# Shaping a minibinder for a bacterial AraC effector-binding domain

The target is a bacterial AraC effector-binding domain-containing protein.

Target sequence: MKKNRLKTLSLVLSSSSFLATGLSLAGPSRDYQQLPAIGKVEIKEVEPFVYCSLSRTGSFADIEAAVGELLQQMQAQNVFPMGSMIGIYHGDPTLSDPEQIQWEVGFPVNDQSLVQAPLQKKQWTFTTVAVGLHEGPYEKTGETILGLRQWLEDNGYVQNGPILERYLDADPAATSPDRLKTEIWLPCRKV

Starting binder sequence: MTKSDQAYLLLSMIGKDYYEIVKKGLSKEERKREVRKFAEWLQKRARKVGSQPLLDFLEFLAS

Predicted complex (target, then binder):
């Protein structure tokens, strides 16, 4: 007799169900689809870094399983984290069919770490990034990403790499979903 | 805050705070003690979230 743990969908609701809701048909979108004001956007030079990750294609509904496997594989391979967890999104999560989105979850690691499949060891090589801060539920970061892309267009930049999310520490005793903070990096260049 | 959100917050703390301990340049025995304290503190929270992968990973770091 199997106990079906897949009926517990709490992690699944964080990103994928929100993206599906964001695909609703709307009338003139300029007024009521206006994104929340993003805070200060900063163009930063960041250092390259090595990370390990698991890659997935498709719905964010699998993110809980992917994170679980990431931790299990790091343990099995003796791979140790060197910073906060990151998410990396290839393509445009706000414009693409959720089933076609390629994404990664991972941790920065020592460049001497030995990493084998299914983990990948990769390097973040995009040194010029536009940095924005998302304050709010993790399932709403797509709104902040849209705002950052608009900011790039308005300021003469073009995005030239995947989107990175870096999940910031918060006080566990005092943090509500509206106070969660996610740092978002958009690789870019001046045009 | 959902249990998923709490898990992501704990994961962020695990990676960052573990590395801060490693960077101190402690003796092997001091590092093991500090990592054990850190891991036990977070394991109490991870049990409330109900995440077995988090519990196992914290034990791995502390071993």
């Amino acid at each position: 007799m199997k106990k079906n743990r897949l009926k517990t969908l709490s992690l699944v609701l964080s990103s994928s169900s929100f993206l599906a809701t964001g695909l609703s048909l709307a009338g003139p979108s300029r007024d009521y689809q206006q994104l929340p004001a993003i805070g200060k956007v900063e163009i930063k030079e960041v250092e390259p870094f090595v990370y390990c990750s698991l890659s997935r294609t498709g719905s964010f509904a699998d993110i809980e399983a992917a994170v679980g496997e990431l931790l299990q594989q790091m343990q099995a391979q003796n791979v140790f984290p060197m910073g906060s967890m990151i998410g990396i999104y290839h393509g445009d999560p706000t414009l693409s069919d959720p089933e076609q989105i390629q994404w990664e979850v991972g941790f920065p690691v020592n460049d001497q770490s030995l990493v084998q499949a299914p983990l990948q060891k990769k390097q973040w090589t995009f040194t010029t990034v536009a940095v924005g801060l998302h304050e709010g539920p993790y399932e709403k970061t797509g709104e902040t990403i849209l705002g950052l892309r608009q900011w790039l267009e308005d300021n003469g930049y073009v995005q030239n790499g995947p989107i990175l999310e870096r999940y910031l520490d918060a006080d566990p005793a005092a943090t509500s979903p509206d106070r969660l903070k996610t740092e978002i990096w958009l690789p870019c260049r001046k045009v | 805050m959902t249990k998923s959100d709490q898990a992501y917050l704990l994961l962020s703390m695990i990676g960052k705070d573990y590395y801060e301990i490693v960077k101190k340049g402690l003796s092997k025995e001091e590092r093991k003690r500090e990592v054990r304290k850190f891991a036990e503190w977070l394991q109490k929270r991870a049990r409330k979230v109900g995440s077995q992968p988090l519990l196992d990973f914290l034990e791995f770091l502390a071993s």

All structures and effects on binding described here come from a prediction model, so they are presumably sensible estimates, but none has been measured.

## Helix 3 and the binder's N-terminal end

Problem: L54, in helix 3 of the binder, rests against target L71. What does L54V do to the starting design, our running best for now?

Solution: Predicted affinity stays about the same, and the mutation is set aside. The shorter valine only grazes L71, while contacts appear elsewhere, including a salt bridge from binder R45 to target D171. These gains may offset the loss.

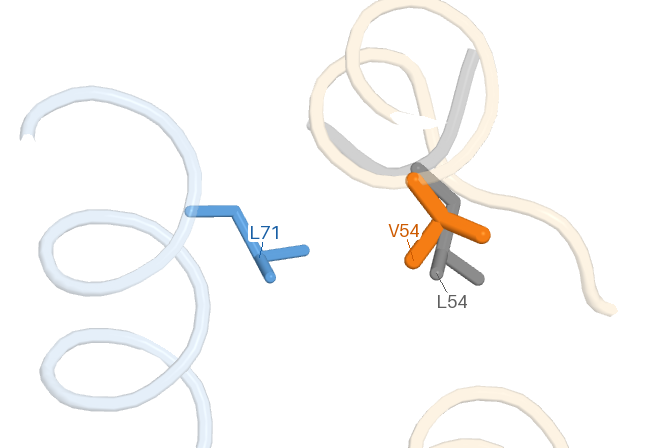
L54V beside target L71, with the old side chain in gray, the new one in orange and the target in blue. Dashes in these pictures mark polar contacts in a single prediction; the discussion ignores those that don't recur across predictions.

Problem: The binder's first residue, M1, lies against T175 and P177 in a target loop. How does M1L fare?

Solution: The mutation is predicted to be harmless, but the running best keeps methionine. Leucine retains both neighbors and adds target P172, S176 and L180, while binder Y8 loses target I63. A chain end is often mobile, which may be why its extra contacts count for little.

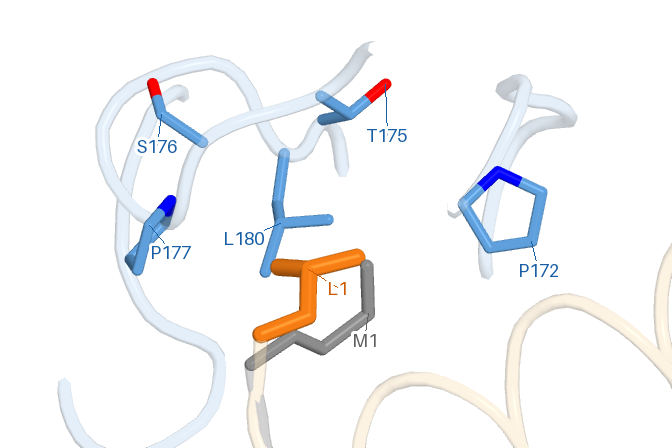
M1L with target P172, T175, S176, P177 and L180.

Problem: Binder A7, in helix 1, has no consistent contact with the target. Does A7V make a difference?

Solution: Predicted affinity rises, and A7V enters the running best. Valine just reaches target V67, although binder L54 loses its contact with target L71. A little more nonpolar surface facing the target helix may help, but so light a touch hardly explains the gain alone.

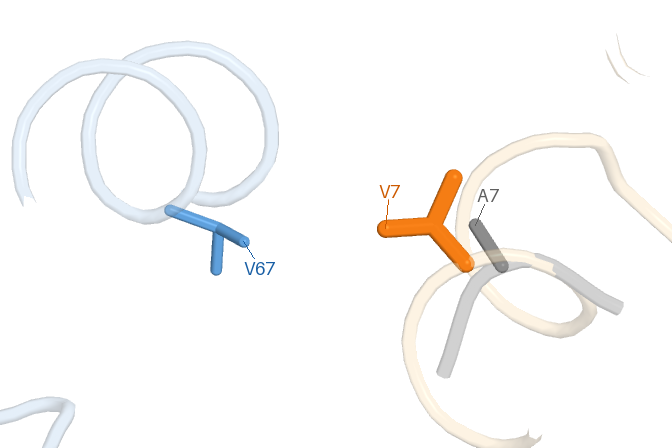
A7V beside target V67.

## Opposite target Y167, F80 and E64

Problem: Binder S12, in helix 1, sits against target Y167 and forms a hydrogen bond to its backbone. What follows from S12W?

Solution: The modelled interface deteriorates, so serine stays. Tryptophan makes hydrogen bonds to the backbone of target Y167 and L168, and lies against both residues and D169. Those added contacts do not account for the decline; perhaps the large ring is awkward to accommodate so near the target's main chain.

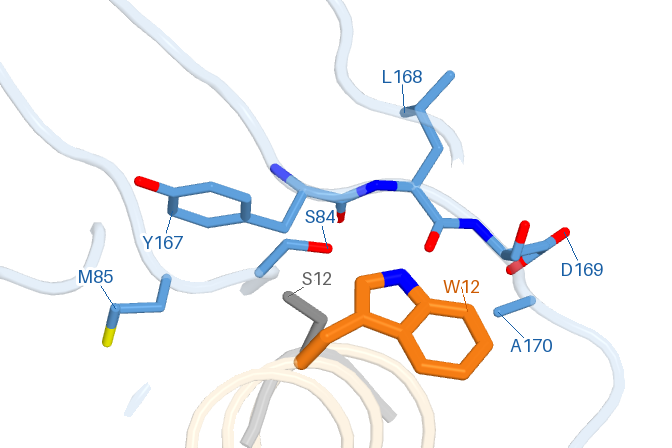
S12W among target S84, M85, Y167, L168, D169 and A170.

Problem: Near the end of helix 3, binder L61 leans on target F80. What happens when L61Y offers that ring an aromatic partner?

Solution: Predicted affinity falls sharply, and the mutation is dropped. Tyrosine still meets F80, but binder Y18 loses target P81, and the hydrogen bond from binder S12 moves from the backbone of target Y167 to that of L168. The larger, more polar side chain may disturb how the whole binder is seated.

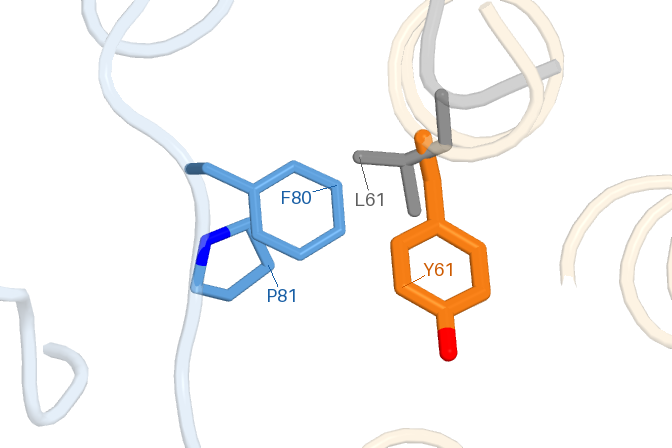
L61Y beside target F80 and P81.

Problem: Binder K3, early in helix 1, lies along target E64 and forms a salt bridge with it. Where does K3I lead?

Solution: This step is computed to be unfavorable, and the running best retains lysine. Isoleucine only brushes E64 and has no charge to offer it. Losing the salt bridge is the likely cost, since a short nonpolar side chain is a poor partner for a carboxylate.

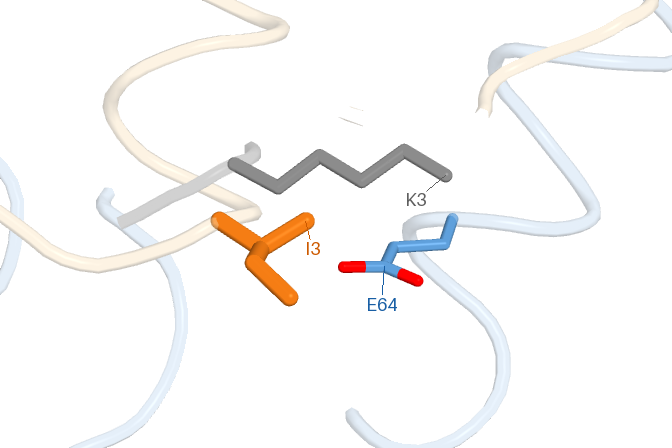
K3I beside target E64.

## The middle of helix 1

Problem: Binder Y8 spreads across target I63, M85 and Y138. What comes of trading its ring for a small branched side chain in Y8V?

Solution: The modelled interface improves, making A7V+Y8V the running best. Valine touches target Y138 and Y167. Nearby, binder S12 gains contact with target M85 and a hydrogen bond to its backbone, and binder M13 meets target P172. Removing the ring plausibly lets the helix settle, so that neighboring residues fit better.

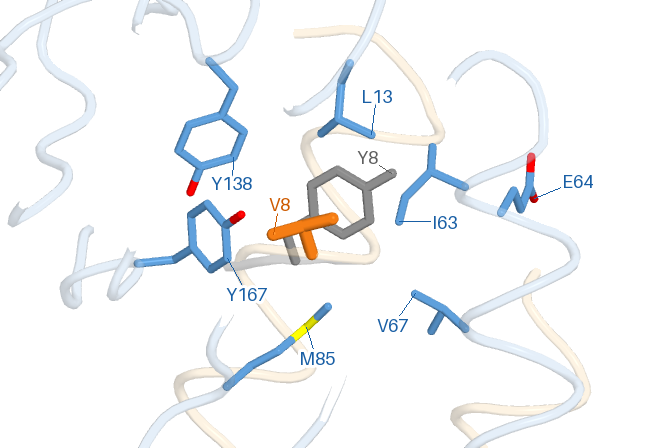
Y8V among target residues including I63, V67, M85, Y138 and Y167.

Problem: Binder S12 now touches target M85 and Y167 and forms hydrogen bonds to the backbone of each. How does S12F play out in this setting?

Solution: Predicted affinity decreases greatly, and serine is kept. Phenylalanine contacts target S84, Y167, L168 and D169, but both hydrogen bonds are gone. Taken with S12W, this suggests that the site has little room for a ring. Phenylalanine also lacks tryptophan's hydrogen bond donor, though the two mutations are made in different backgrounds.

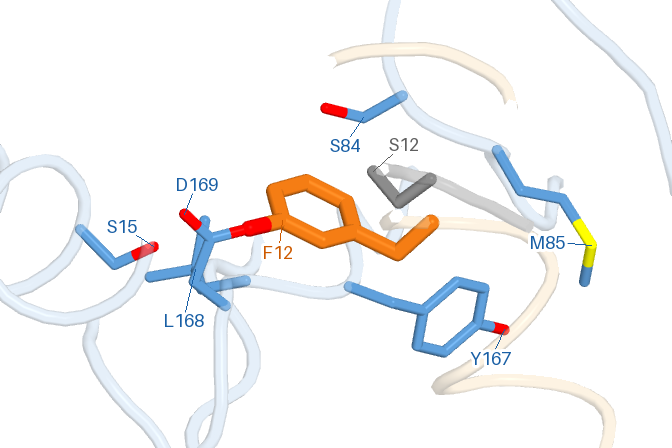
S12F among target residues including S84, M85, Y167, L168 and D169.

Problem: Binder M13 lies against D169 and P172 of the target loop. What is the effect of making it polar with M13Q?

Solution: Predicted affinity hardly moves, leaving the running best as it is. Glutamine makes only glancing contact with target D169, A170 and P172. Close nonpolar packing at this position therefore seems to contribute little.

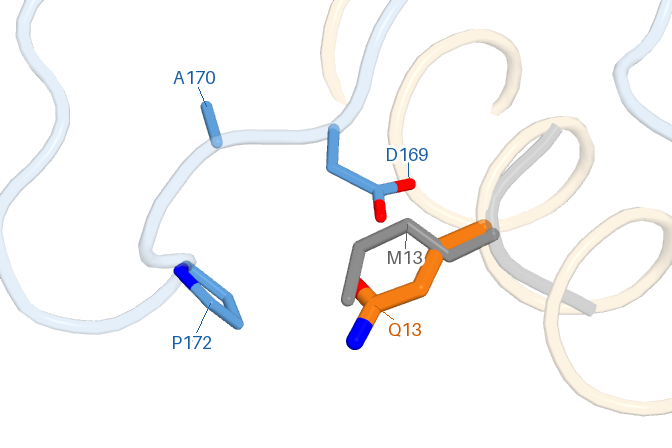
M13Q with target D169, A170 and P172.

Problem: Binder G15 is just within reach of target P81, G83, S84 and F107. What happens when G15V puts a side chain there?

Solution: The mutation is predicted to be harmful and is not carried forward. Valine presses against P81, G83 and F107, but binder S12 loses its packing with target M85 and Y167, along with its hydrogen bond to M85. The added bulk probably props the helix away from a surface that glycine lets it approach.

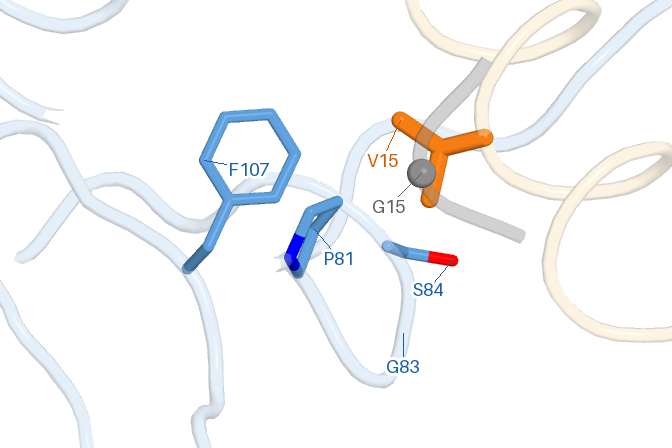
G15V among target P81, G83, S84 and F107.

Problem: Binder L11 meets a nonpolar patch made of target L71, M85 and F107. Does moving its branch point with L11I matter?

Solution: The modelled interface is about as good as before, so the running best stands. Isoleucine keeps L71 and F107 and exchanges M85 for target V67, while binder V8 picks up M85. This looks like an even trade between side chains of equal size.

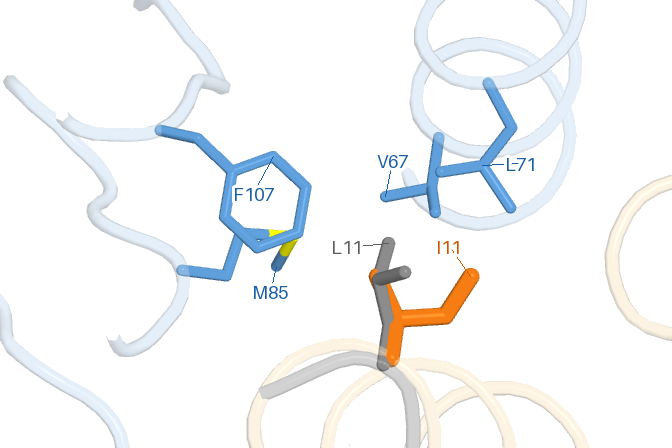
L11I among target V67, L71, M85 and F107.

## Helix 3 and the first turn of helix 1

Problem: In helix 3, binder F57 sits against target L71, M74 and P81. What does F57L, another nonpolar choice, do here?

Solution: Predicted affinity falls, and phenylalanine remains. Leucine keeps only a faint contact with L71 and loses the other two partners. The ring's reach and breadth appear necessary to span the gap between the target helix and the loop that follows it.

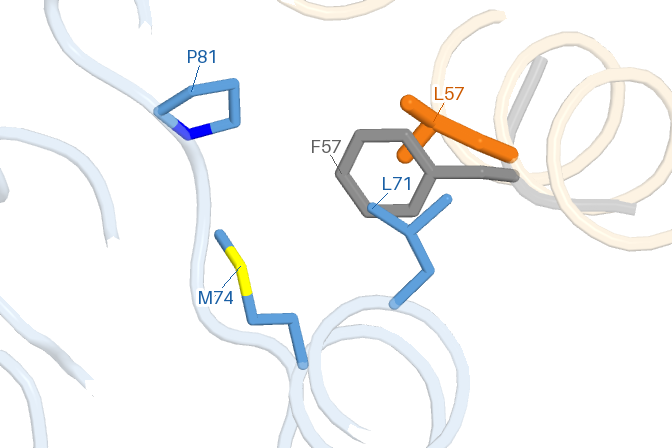
F57L with target L71, M74 and P81.

Problem: Binder D5 touches target Y138 and lies near target E139, which shares its negative charge. How does lengthening it with D5E turn out?

Solution: This step is computed to be roughly neutral and is not adopted. Glutamate contacts target Y138 and L180, and the close approach to E139 disappears, while binder S12 loses its packing with target M85. Any relief from repulsion may be small, or offset by such rearrangements.

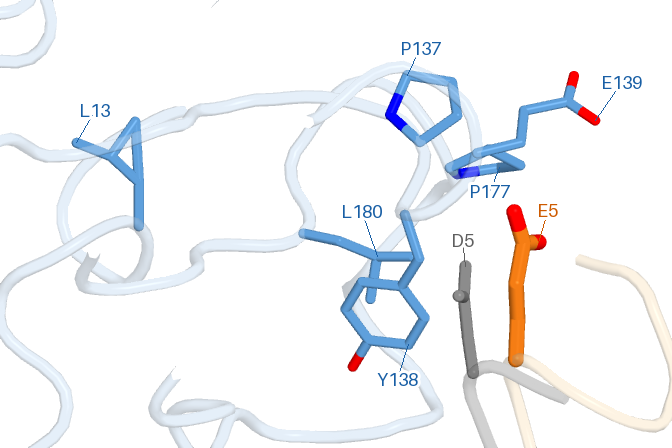
D5E among target residues including Y138, E139, P177 and L180.

Problem: Next door, binder S4 skims target I63 and E64. What should we expect of S4N?

Solution: There is no appreciable change in predicted affinity, and the running best keeps serine. Asparagine makes firmer contact with I63, but a polar amide probably gains little from lying against a hydrocarbon side chain.

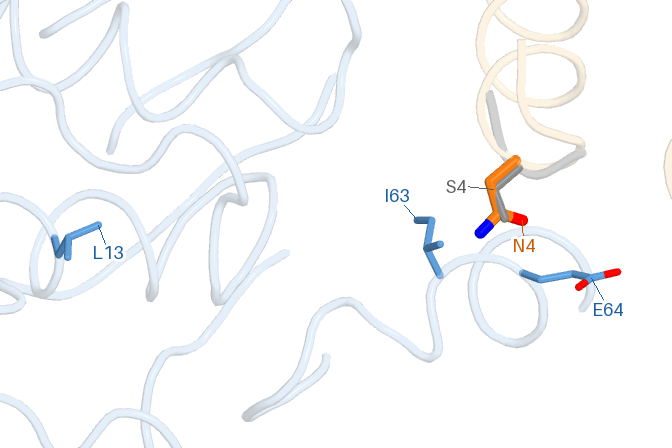
S4N with target L13, I63 and E64.

## Helix 1 between target P172 and L71

Problem: Binder L10 rests on target P172. How does the more flexible side chain of L10M compare?

Solution: Predicted affinity holds steady, and leucine stays in place. Methionine rests on the same proline, which suggests that either nonpolar side chain covers it adequately.

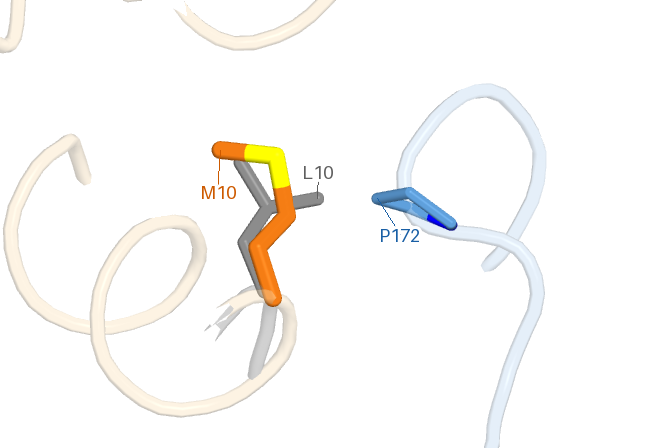
L10M beside target P172.

Problem: Return to binder M13, which contacts target D169 and P172. What does the branched side chain of M13L bring?

Solution: The exchange is predicted to be harmless, with no gain to carry forward. Leucine keeps both contacts, while packing against target M85 passes from binder S12 to binder V8. With methionine, glutamine and leucine performing alike, position 13 seems tolerant of medium-sized side chains.

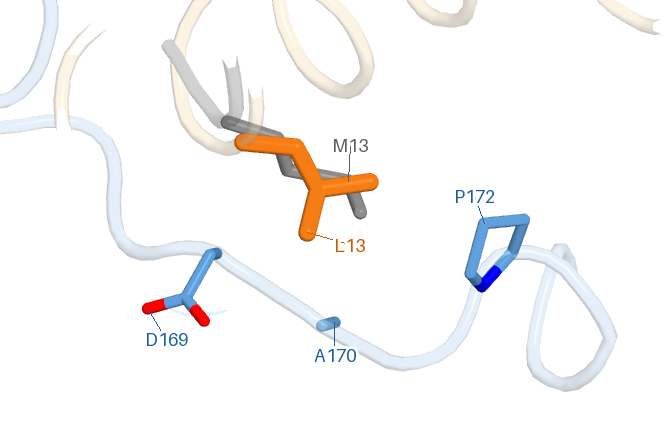
M13L with target D169, A170 and P172.

Problem: Binder L11 still lies against target L71, M85 and F107. What results when L11A cuts it back to a methyl group?

Solution: Predicted affinity increases, and L11A joins the running best. Alanine keeps only M85, but binder V7 now meets target E64, and binder M1 gains contact with target A174 and a backbone-to-backbone hydrogen bond with target T175. Since reshaping leucine to isoleucine changes little, size is the likelier factor: a smaller residue may let helix 1 seat better toward its N-terminus.

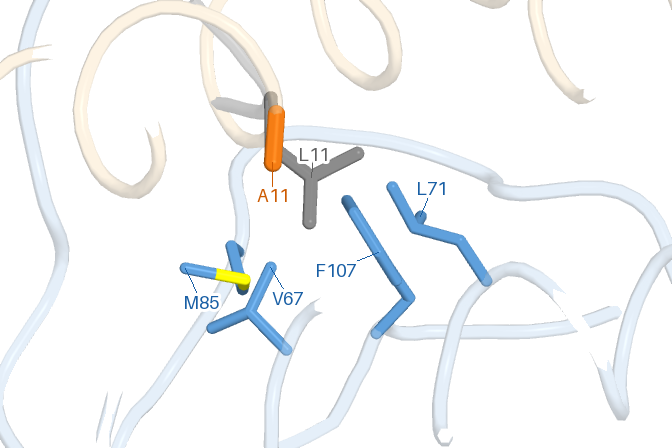
L11A among target V67, L71, M85 and F107.

## The interface as a whole

The best design overall is A7V+Y8V+L11A. Its modelled interface is greatly improved over that of the starting design and is predicted with confidence.

Final binder sequence: MTKSDQVVLLASMIGKDYYEIVKKGLSKEERKREVRKFAEWLQKRARKVGSQPLLDFLEFLAS

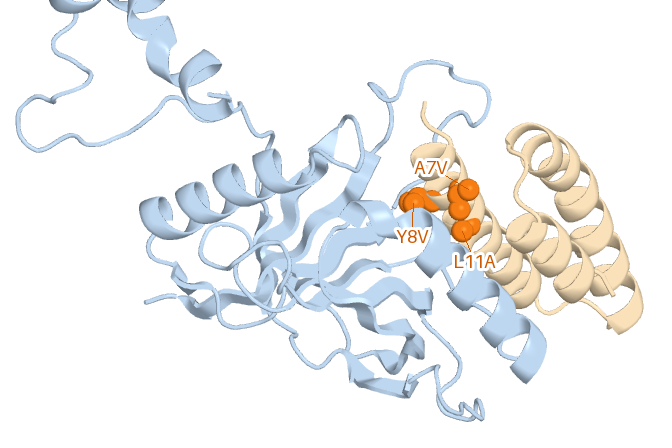
The whole final complex, with the target in pale blue, the binder in pale orange and the side chains of A7V+Y8V+L11A as orange spheres.

The predictions favor a helix 1 that presents small side chains to this target. On the binder, that means valine at 7, facing target E64 and V67; valine at 8, among target I63, M85, Y138 and Y167; and alanine at 11, against target M85. Binder S12 supplies hydrogen bonds to the backbone of target M85 and Y167, and binder G15 appears to leave room for that close approach.

Around this center, the models prefer a positive charge at binder position 3 to pair with target E64, an aromatic ring at 57 to span target L71, M74 and P81, and leucine over tyrosine at 61, beside target F80. Binder K16 forms a salt bridge with target D169, and binder Y18, Y19 and F60 cover the target loop around F80, though no step tests their importance. Binder positions 1, 4, 5, 10, 13 and 54 accept the alternatives tried with little predicted effect.

The changes to avoid, by these predictions, are an aromatic ring at binder position 12, added bulk at 15, tyrosine at 61, and loss of the charge at 3 or the ring at 57. Extra contacts at a single residue are a poor guide here, and the favored side chains seem to be those that let their neighbors fit the target too.